The starting design was an antibody Fv that sat across a helix and the following loop of the sulfur carrier protein ThiS from Alteromonadaceae. Its heavy chain (HC) covered the helix, while its light chain (LC) lay mainly along the loop. All structures and binding outcomes described here were computed, and none came from an experiment.

Target: MINIEFNGQAQSLDAELNIEQLLALHQQAPEGIAVVLNGNIVTRSEWASTKLADQAKVRVFRAIAGG

Starting design: VH: QVQLQQSGAELVRAGSSVKMSCKASGYSSSLSSINWVKQRPGQGLEWIGYIVPASSFSSYNEKFKGKTTLTVDRSSSTAYMQLRSLTSEDAAVYFCARGTFPSSGYTFIGFDSWGQGTTLTVSS VL: DIQMTQTTSSLSASLGDRVTISCRASQDIYKYLNWYQQKPDGTVKLLIYYASNLQSGVPSRFSGSGSGTDYSLTISNLEHEDIATYFCQQDYDEANTFGGGTKLEIK

The two are predicted to dock like this:
Amino acid sequence: MINIEFNGQAQSLDAELNIEQLLALHQQAPEGIAVVLNGNIVTRSEWASTKLADQAKVRVFRAIAGG
Amino acid sequence: QVQLQQSGAELVRAGSSVKMSCKASGYSSSLSSINWVKQRPGQGLEWIGYIVPASSFSSYNEKFKGKTTLTVDRSSSTAYMQLRSLTSEDAAVYFCARGTFPSSGYTFIGFDSWGQGTTLTVSS
Amino acid sequence: DIQMTQTTSSLSASLGDRVTISCRASQDIYKYLNWYQQKPDGTVKLLIYYASNLQSGVPSRFSGSGSGTDYSLTISNLEHEDIATYFCQQDYDEANTFGGGTKLEIK
Repeated sequence: MINIEFNGQAQSLDAELNIEQLLALHQQAPEGIAVVLNGNIVTRSEWASTKLADQAKVRVFRAIAGG
Repeated sequence: QVQLQQSGAELVRAGSSVKMSCKASGYSSSLSSINWVKQRPGQGLEWIGYIVPASSFSSYNEKFKGKTTLTVDRSSSTAYMQLRSLTSEDAAVYFCARGTFPSSGYTFIGFDSWGQGTTLTVSS
Repeated sequence: DIQMTQTTSSLSASLGDRVTISCRASQDIYKYLNWYQQKPDGTVKLLIYYASNLQSGVPSRFSGSGSGTDYSLTISNLEHEDIATYFCQQDYDEANTFGGGTKLEIK
């Protein structure tokens, strides 16, 4: 079990996940988003290879279309 | 192939609580969620929330946060939904449904297995 | 919240007909759109996911199409078993919003 923060909300996870899996768990479709892990941008090509460590802080930003 | 078996119909007094169950059987080979859906008589489908058994993570439709609690017993592969402070507005059929995510790629598959529904009747 | 609109609430057609059921999202949902069939007895099953992928076990006379905000389900060669209500659903975000449904009757 690890404890992470997703968009400011604490969460406990029973399984070790990568960023791609975390996004799927939160039903965050990949189009139109940016991901920041511990203050660093993680590009879409890096999501599946970036595993979450205990105390990870993940921010997801959705691009605003038209406004 | 996963089958979802829901608990039987409920008749409950207004103001009280009810807890219904959704038991998964068969095998599951992927990350999944158990979603709950409300359907009032003659109405469409309304998503309530989901719980992810592997992590106990849950997320709720804002309309239902004060009404609903989702839990899971991983040892029995059973998800539960509790509704509190029942009113006539809560009388509905409640479905559980599995959401399945592929291990790679981002094609969400939707709710690929549905329970038979649990009918809730609320008496005054 | 993303709104999902099925403008046609009911539709009547003849056996063997081709029908198209429309669904519109209030914003781009990037093809994260599913179709469900609810039979008169209340049972629900998935027909189409990601706008156009046919779920296993679903007859090939069902097909889905669309992108952006506009999506459709097409049923070719209507059969008696197709009497049902059809719902679209977006799963682009956590809201998992359903359309209001389109009831299909066969005359």

Numbering is sequential along each chain, and residues without an HC or LC label belong to the target. HC Phe101, HC Tyr106 and HC Phe108 of CDR-H3 lay against the stretch from Glu20 to Pro30. HC Phe57 bridged Gln11 and His26, and the framework residue HC Arg74 formed a salt bridge with Asp14. LC Tyr30, LC Tyr32 and LC Tyr92 gathered around Glu31, the last also hydrogen-bonding to Arg62.

The first step, HC G99F/F101Y/Y106L, had a favorable predicted effect on binding and was kept. HC Phe99 put a ring against Gln27, where glycine had offered nothing, and HC Ser33 gained a hydrogen bond to that glutamine. HC Tyr101 traded Gln27 for Leu25, while HC Leu106 added Ala24 and Trp47 to its position's contacts. Fuller coverage of the helix and loop probably helped, though no single edit could be credited.

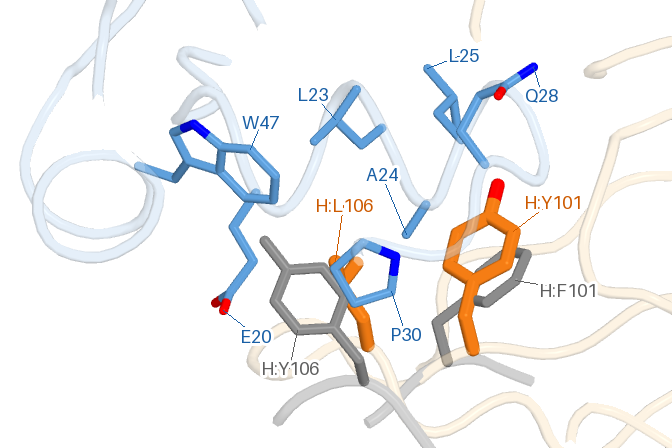
HC Y106L/F101Y are shown near Ala24, Leu25 and Trp47, with old side chains gray, new ones orange and target residues blue. The close-ups each come from a single predicted structure, whose polar contacts are dashed; only those that persist from model to model count as bonds in the text.

Predicted affinity improved after HC L106Y/T107I/F108L with LC N96L, and these edits were carried forward. The restored HC Tyr106 kept the leucine's contacts and added a hydrogen bond to the Gln28 backbone, suggesting value in a ring with a polar tip. HC Leu108 retained only Ala29, HC Ile107 made no lasting contact, and LC Leu96 just grazed Gln27, as the asparagine had.

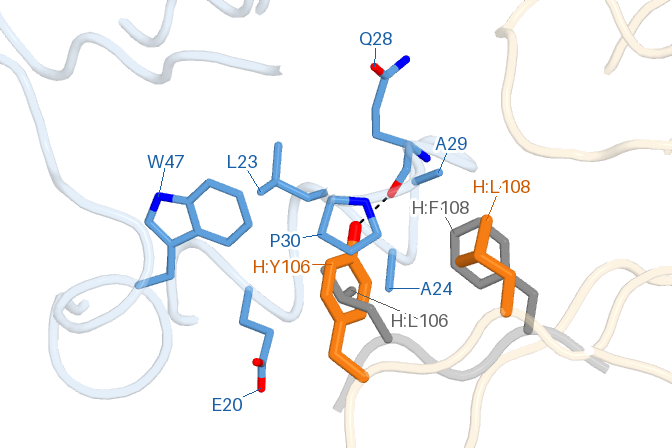
HC L106Y/F108L are shown with Ala24, Gln28, Ala29, Pro30 and Trp47.

Next came HC F57S/G105P with LC Y92F, which was modelled as a tighter binder than the best design so far and replaced it. HC Ser57 kept only Gln11, LC Phe92 held on to Arg62 but lost Glu31 and the hydroxyl's hydrogen bond, and HC Pro105 stayed off the target. These losses hardly explained the gain. New hydrogen bonds elsewhere, from HC Tyr50 to His26 and from HC Tyr106 to the Ala24 backbone, may have contributed.

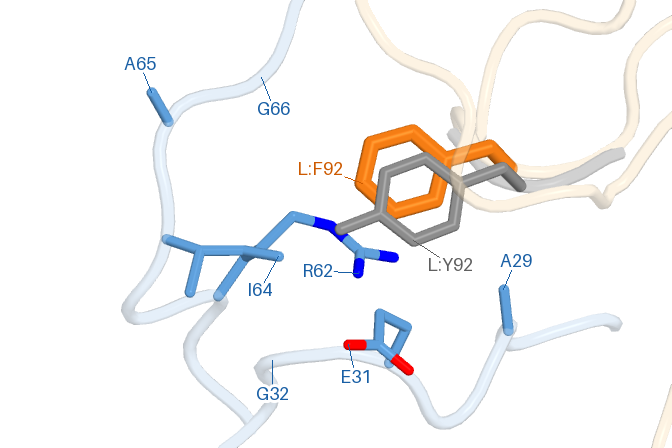
LC Y92F is shown beside Ala29, Glu31 and Arg62.

With HC S32T/F99L/L108P built in, the Fv was predicted to be a far looser partner, and the edits were dropped. The complex could not be modelled reliably. HC Phe99 had rested on Gln27 and HC Leu108 on Gln28 and Ala29, so removing the ring or constraining the backbone with proline may have disturbed the fit to that loop.

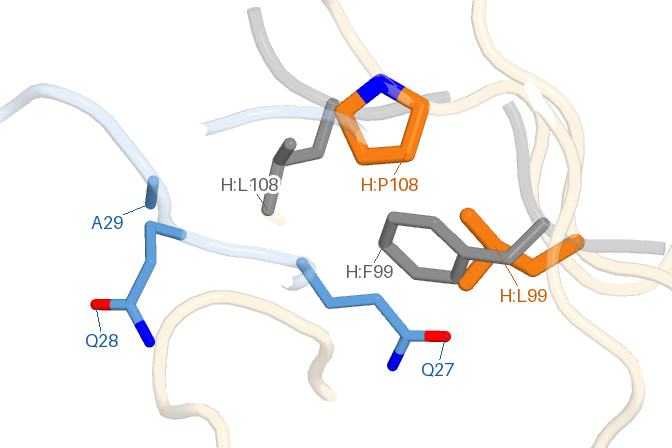
HC L108P/F99L are shown with Gln27, Gln28 and Ala29.

The computed effect of HC S103N/L108F on binding was strongly unfavorable, and it was discarded. HC Asn103 skimmed Glu20 just as serine had. HC Phe108 added contact with Gln27, but HC Tyr50 lost a hydrogen bond to His26. The larger ring may have unsettled its neighbours, although such modest changes did not account for the size of the loss.

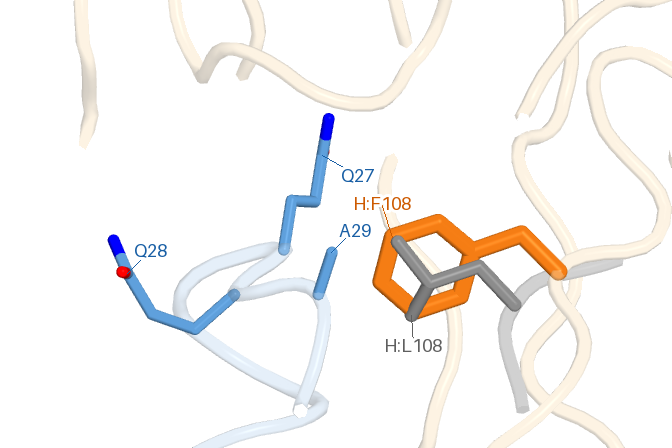
HC L108F is shown against Gln27, Gln28 and Ala29.

Expected affinity fell sharply after HC Y50R/S55Q/S58L, which was set aside without yielding a trustworthy structure. HC Tyr50 had hydrogen-bonded to His26 and leaned on Gln27, HC Ser55 had bonded to Gln11, and HC Ser58 had been marginal. A flexible, charged arginine was plausibly a poor substitute for the tyrosine ring.

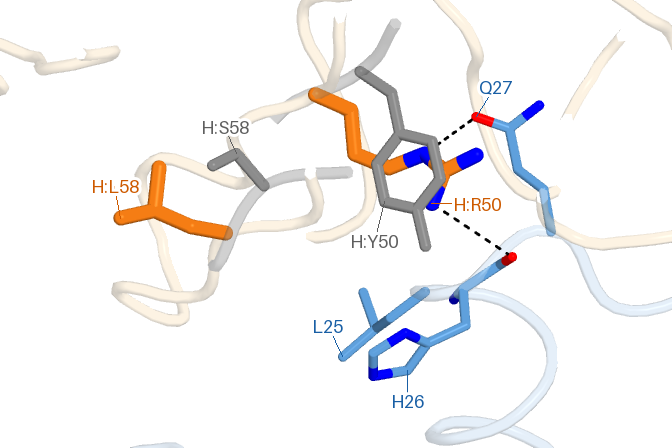
HC Y50R/S58L are shown near Leu25, His26 and Gln27.

The following step, LC Y32E/F92N, gave a much looser predicted binder than the best design so far and was rejected. Its placement on the target was uncertain. The edits removed the rings that had covered Ala29 through Glu31 and Arg62, and LC Glu32 may also have been repelled by Glu31.

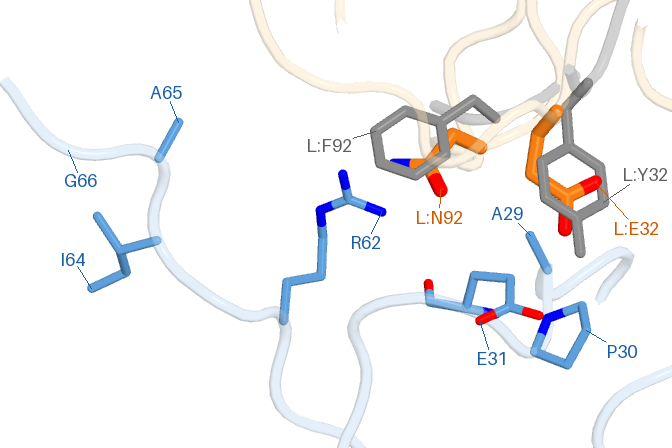
LC F92N/Y32E are shown with Ala29, Pro30, Glu31 and Arg62.

Introducing HC A54V with LC D91S made the Fv a tighter partner in the prediction, and both edits stayed. HC Ala54 had only brushed Ser12, whereas valine also reached lightly toward Leu13, Asp14 and Leu25. LC Ser91 remained marginal, near Gln27 and Ala29. Better filling of the rim or removal of a partly buried charge could have helped, but the contacts settled neither possibility.

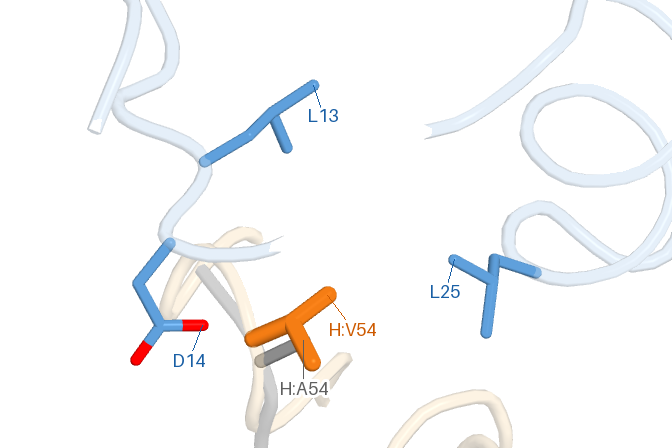
HC A54V is shown beside Leu13, Asp14 and Leu25.

HC F99W/Y106I with LC Y30V had a strongly unfavorable effect on modelled binding and was not kept. No dependable arrangement of the complex emerged. HC Ile106 lacked the hydroxyl of a tyrosine that had bonded to the target backbone, HC Trp99 may have crowded Gln27, and LC Val30 offered less reach toward Glu31 and Ile64.

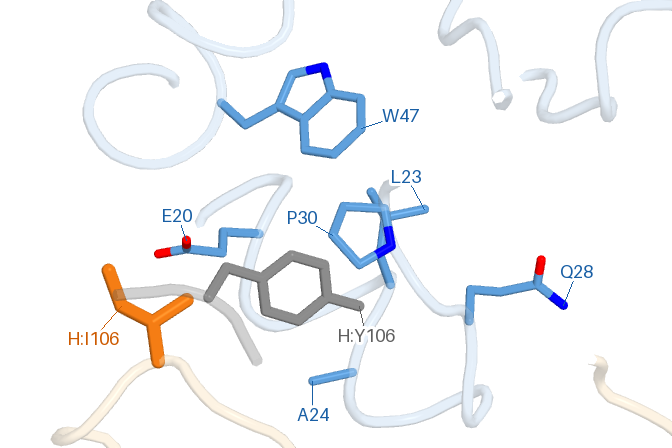
HC Y106I is shown among Glu20, Ala24, Gln28, Pro30 and Trp47.

Computed affinity was greatly reduced after HC V52L with LC F92I, so neither was retained. Both residues gained contacts, HC Leu52 with His26 and LC Ile92 with Ala29. However, the isoleucine no longer lay against Arg62, the salt bridge from HC Arg74 to Asp14 broke, and hydrogen bonds to Gln11 and the Ala24 backbone disappeared. Such scattered losses suggested that the whole Fv had shifted.

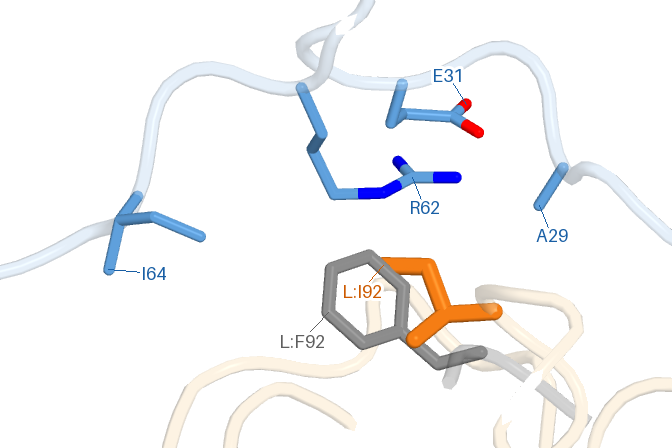
LC F92I is shown with Ala29, Glu31, Arg62 and Ile64.

Then came HC N35Q with LC F92P, predicted to bind far more loosely than the best design so far, which stood. The structure was too uncertain to read. Lengthening HC Asn35 may have spoiled its hydrogen bond to Gln27, while LC Pro92 removed the ring beside Arg62 and constrained a backbone that had bonded to it.

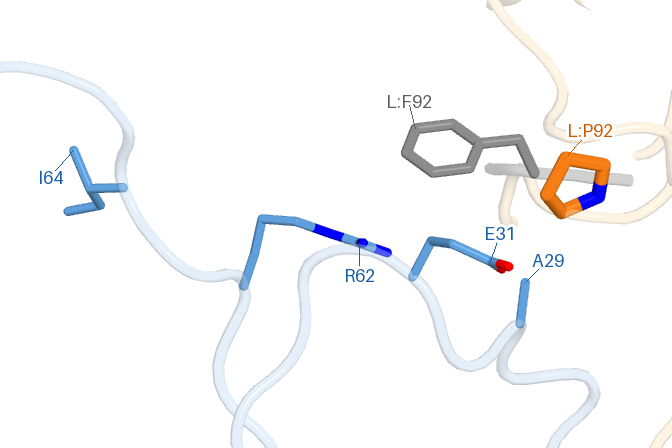
LC F92P is shown near Ala29, Glu31 and Arg62.

Once HC V52A and LC I29V were added, the Fv was expected to be a looser partner, and both were dropped. HC Ala52 scarcely reached Leu25, against which valine had nestled, and HC Ser55 let go of Gln11. LC position 29 made no steady contact either way. Weaker hydrophobic packing was a plausible cause, even though HC Val54 settled onto Leu25.

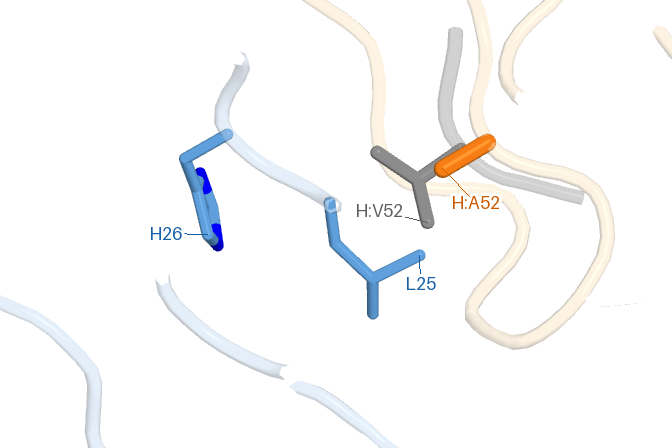
HC V52A is shown beside Leu25 and His26.

The predicted effect of HC Y50L/V52A with LC Y30S was very unfavorable, and the edits were discarded. HC Leu50 kept Gln27 but lost both packing and hydrogen bonding with His26, and LC Ser30 kept Glu31 but lost Ile64. HC Ala52 did reach Leu25 here, yet HC Ser55 again released Gln11. Losing the hold on His26 probably added to the damage.

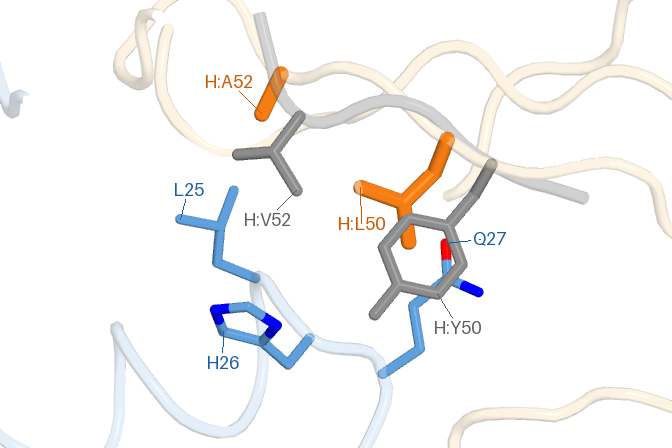
HC Y50L/V52A are shown with Leu25, His26 and Gln27.

Modelled affinity dropped steeply after HC S32R/S57A/Y106R, which was rejected. HC Arg32 and HC Ala57 touched the same residues as their predecessors. HC Arg106 formed a salt bridge with Glu20 but gave up the backbone hydrogen bonds and the contacts with Leu23, Ala24, Pro30 and Trp47. A charge pair apparently could not repay uncovering that largely nonpolar patch.

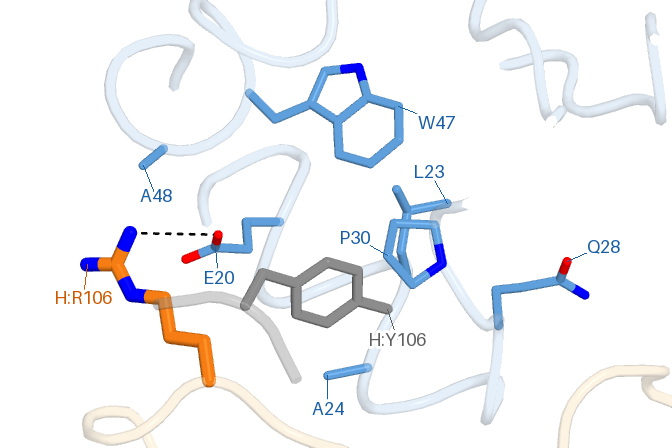
HC Y106R is shown among Glu20, Leu23, Ala24, Pro30 and Trp47.

The next step, HC P102K with LC E94L, produced a tighter predicted binder than the best design so far and was adopted. LC Leu94 settled against Gln28, which glutamate had only grazed. HC Lys102 made no steady contact, but replacing proline may have relaxed CDR-H3, since HC Tyr101 now touched Glu20 and HC Ser103 hydrogen-bonded to it. HC Tyr50 meanwhile lost its bond to the His26 backbone.

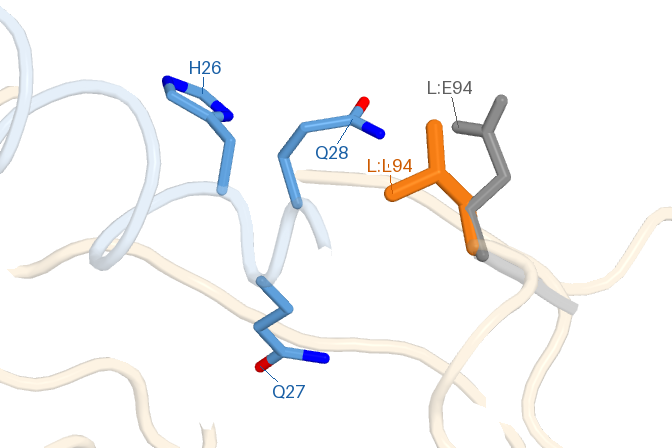
LC E94L is shown beside His26, Gln27 and Gln28.

With HC F99Y/Y106H in place, the Fv was computed to be a much looser partner, and the edits were not kept. HC Tyr99 met Gln27 as before. The smaller, more polar HC His106 gained a backbone hydrogen bond with Arg44 but lost Ala24, Gln28 and Trp47, and HC Ser103 lost its bond to Glu20. The histidine seemed the likelier cause, though it was not tested alone.

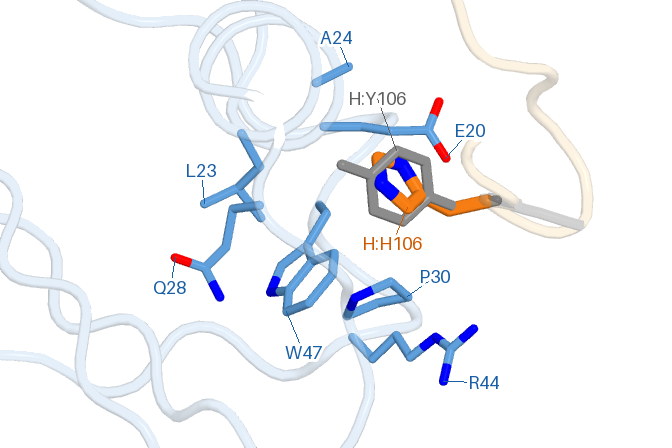
HC Y106H is shown with Glu20, Ala24, Pro30, Arg44 and Trp47.

The best design overall was the one completed by HC P102K with LC E94L, and it was predicted to bind far better than the start, with a confidently modelled interface. Its net edits were HC A54V/F57S/G99F/F101Y/P102K/G105P/T107I/F108L and LC D91S/Y92F/E94L/N96L.

Final design: VH: QVQLQQSGAELVRAGSSVKMSCKASGYSSSLSSINWVKQRPGQGLEWIGYIVPVSSSSSYNEKFKGKTTLTVDRSSSTAYMQLRSLTSEDAAVYFCARFTYKSSPYILIGFDSWGQGTTLTVSS VL: DIQMTQTTSSLSASLGDRVTISCRASQDIYKYLNWYQQKPDGTVKLLIYYASNLQSGVPSRFSGSGSGTDYSLTISNLEHEDIATYFCQQSFDLALTFGGGTKLEIK

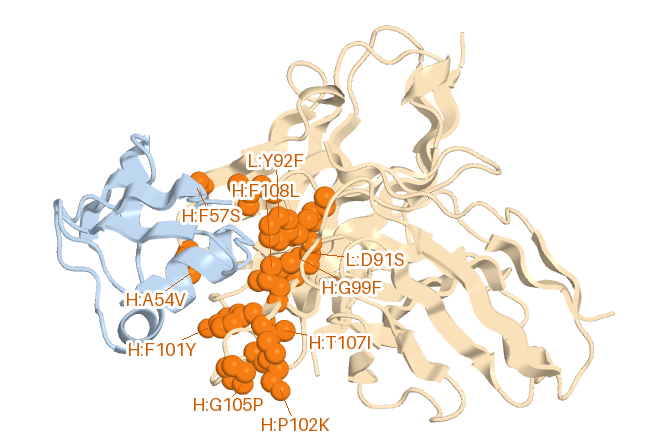
The final complex is shown with the target pale blue, the binder pale orange and side chains that differ from the start as orange spheres.

The predictions favored a binder that covered the helix and loop from Glu20 to Glu31 with aromatic and aliphatic side chains, secured by hydrogen bonds. Tyrosine suited HC 106, where it covered Ala24, Pro30 and Trp47 and bonded to the target backbone, although leucine also covered that patch. Gln27 was enclosed by HC Phe99 and HC Leu108, with hydrogen bonds from the short polar HC Ser33 and HC Asn35. HC Tyr50 held His26, and the medium-sized HC Val52 fitted Leu25. On the flanks, the favored design had small residues at HC 55 and 57 against Gln11, HC Arg74 paired with Asp14, rings at LC 30, 32 and 92 toward Glu31 and Arg62, and leucine at LC 94 against Gln28.

The predictions disfavored designs with arginine, histidine or isoleucine at HC 106, a resized HC 52, proline at HC 108, or no ring at HC 50 or at LC 30, 32 or 92. Because every step combined edits, these preferences remained inferences, but a new contact repeatedly failed to pay when established ones were lost with it.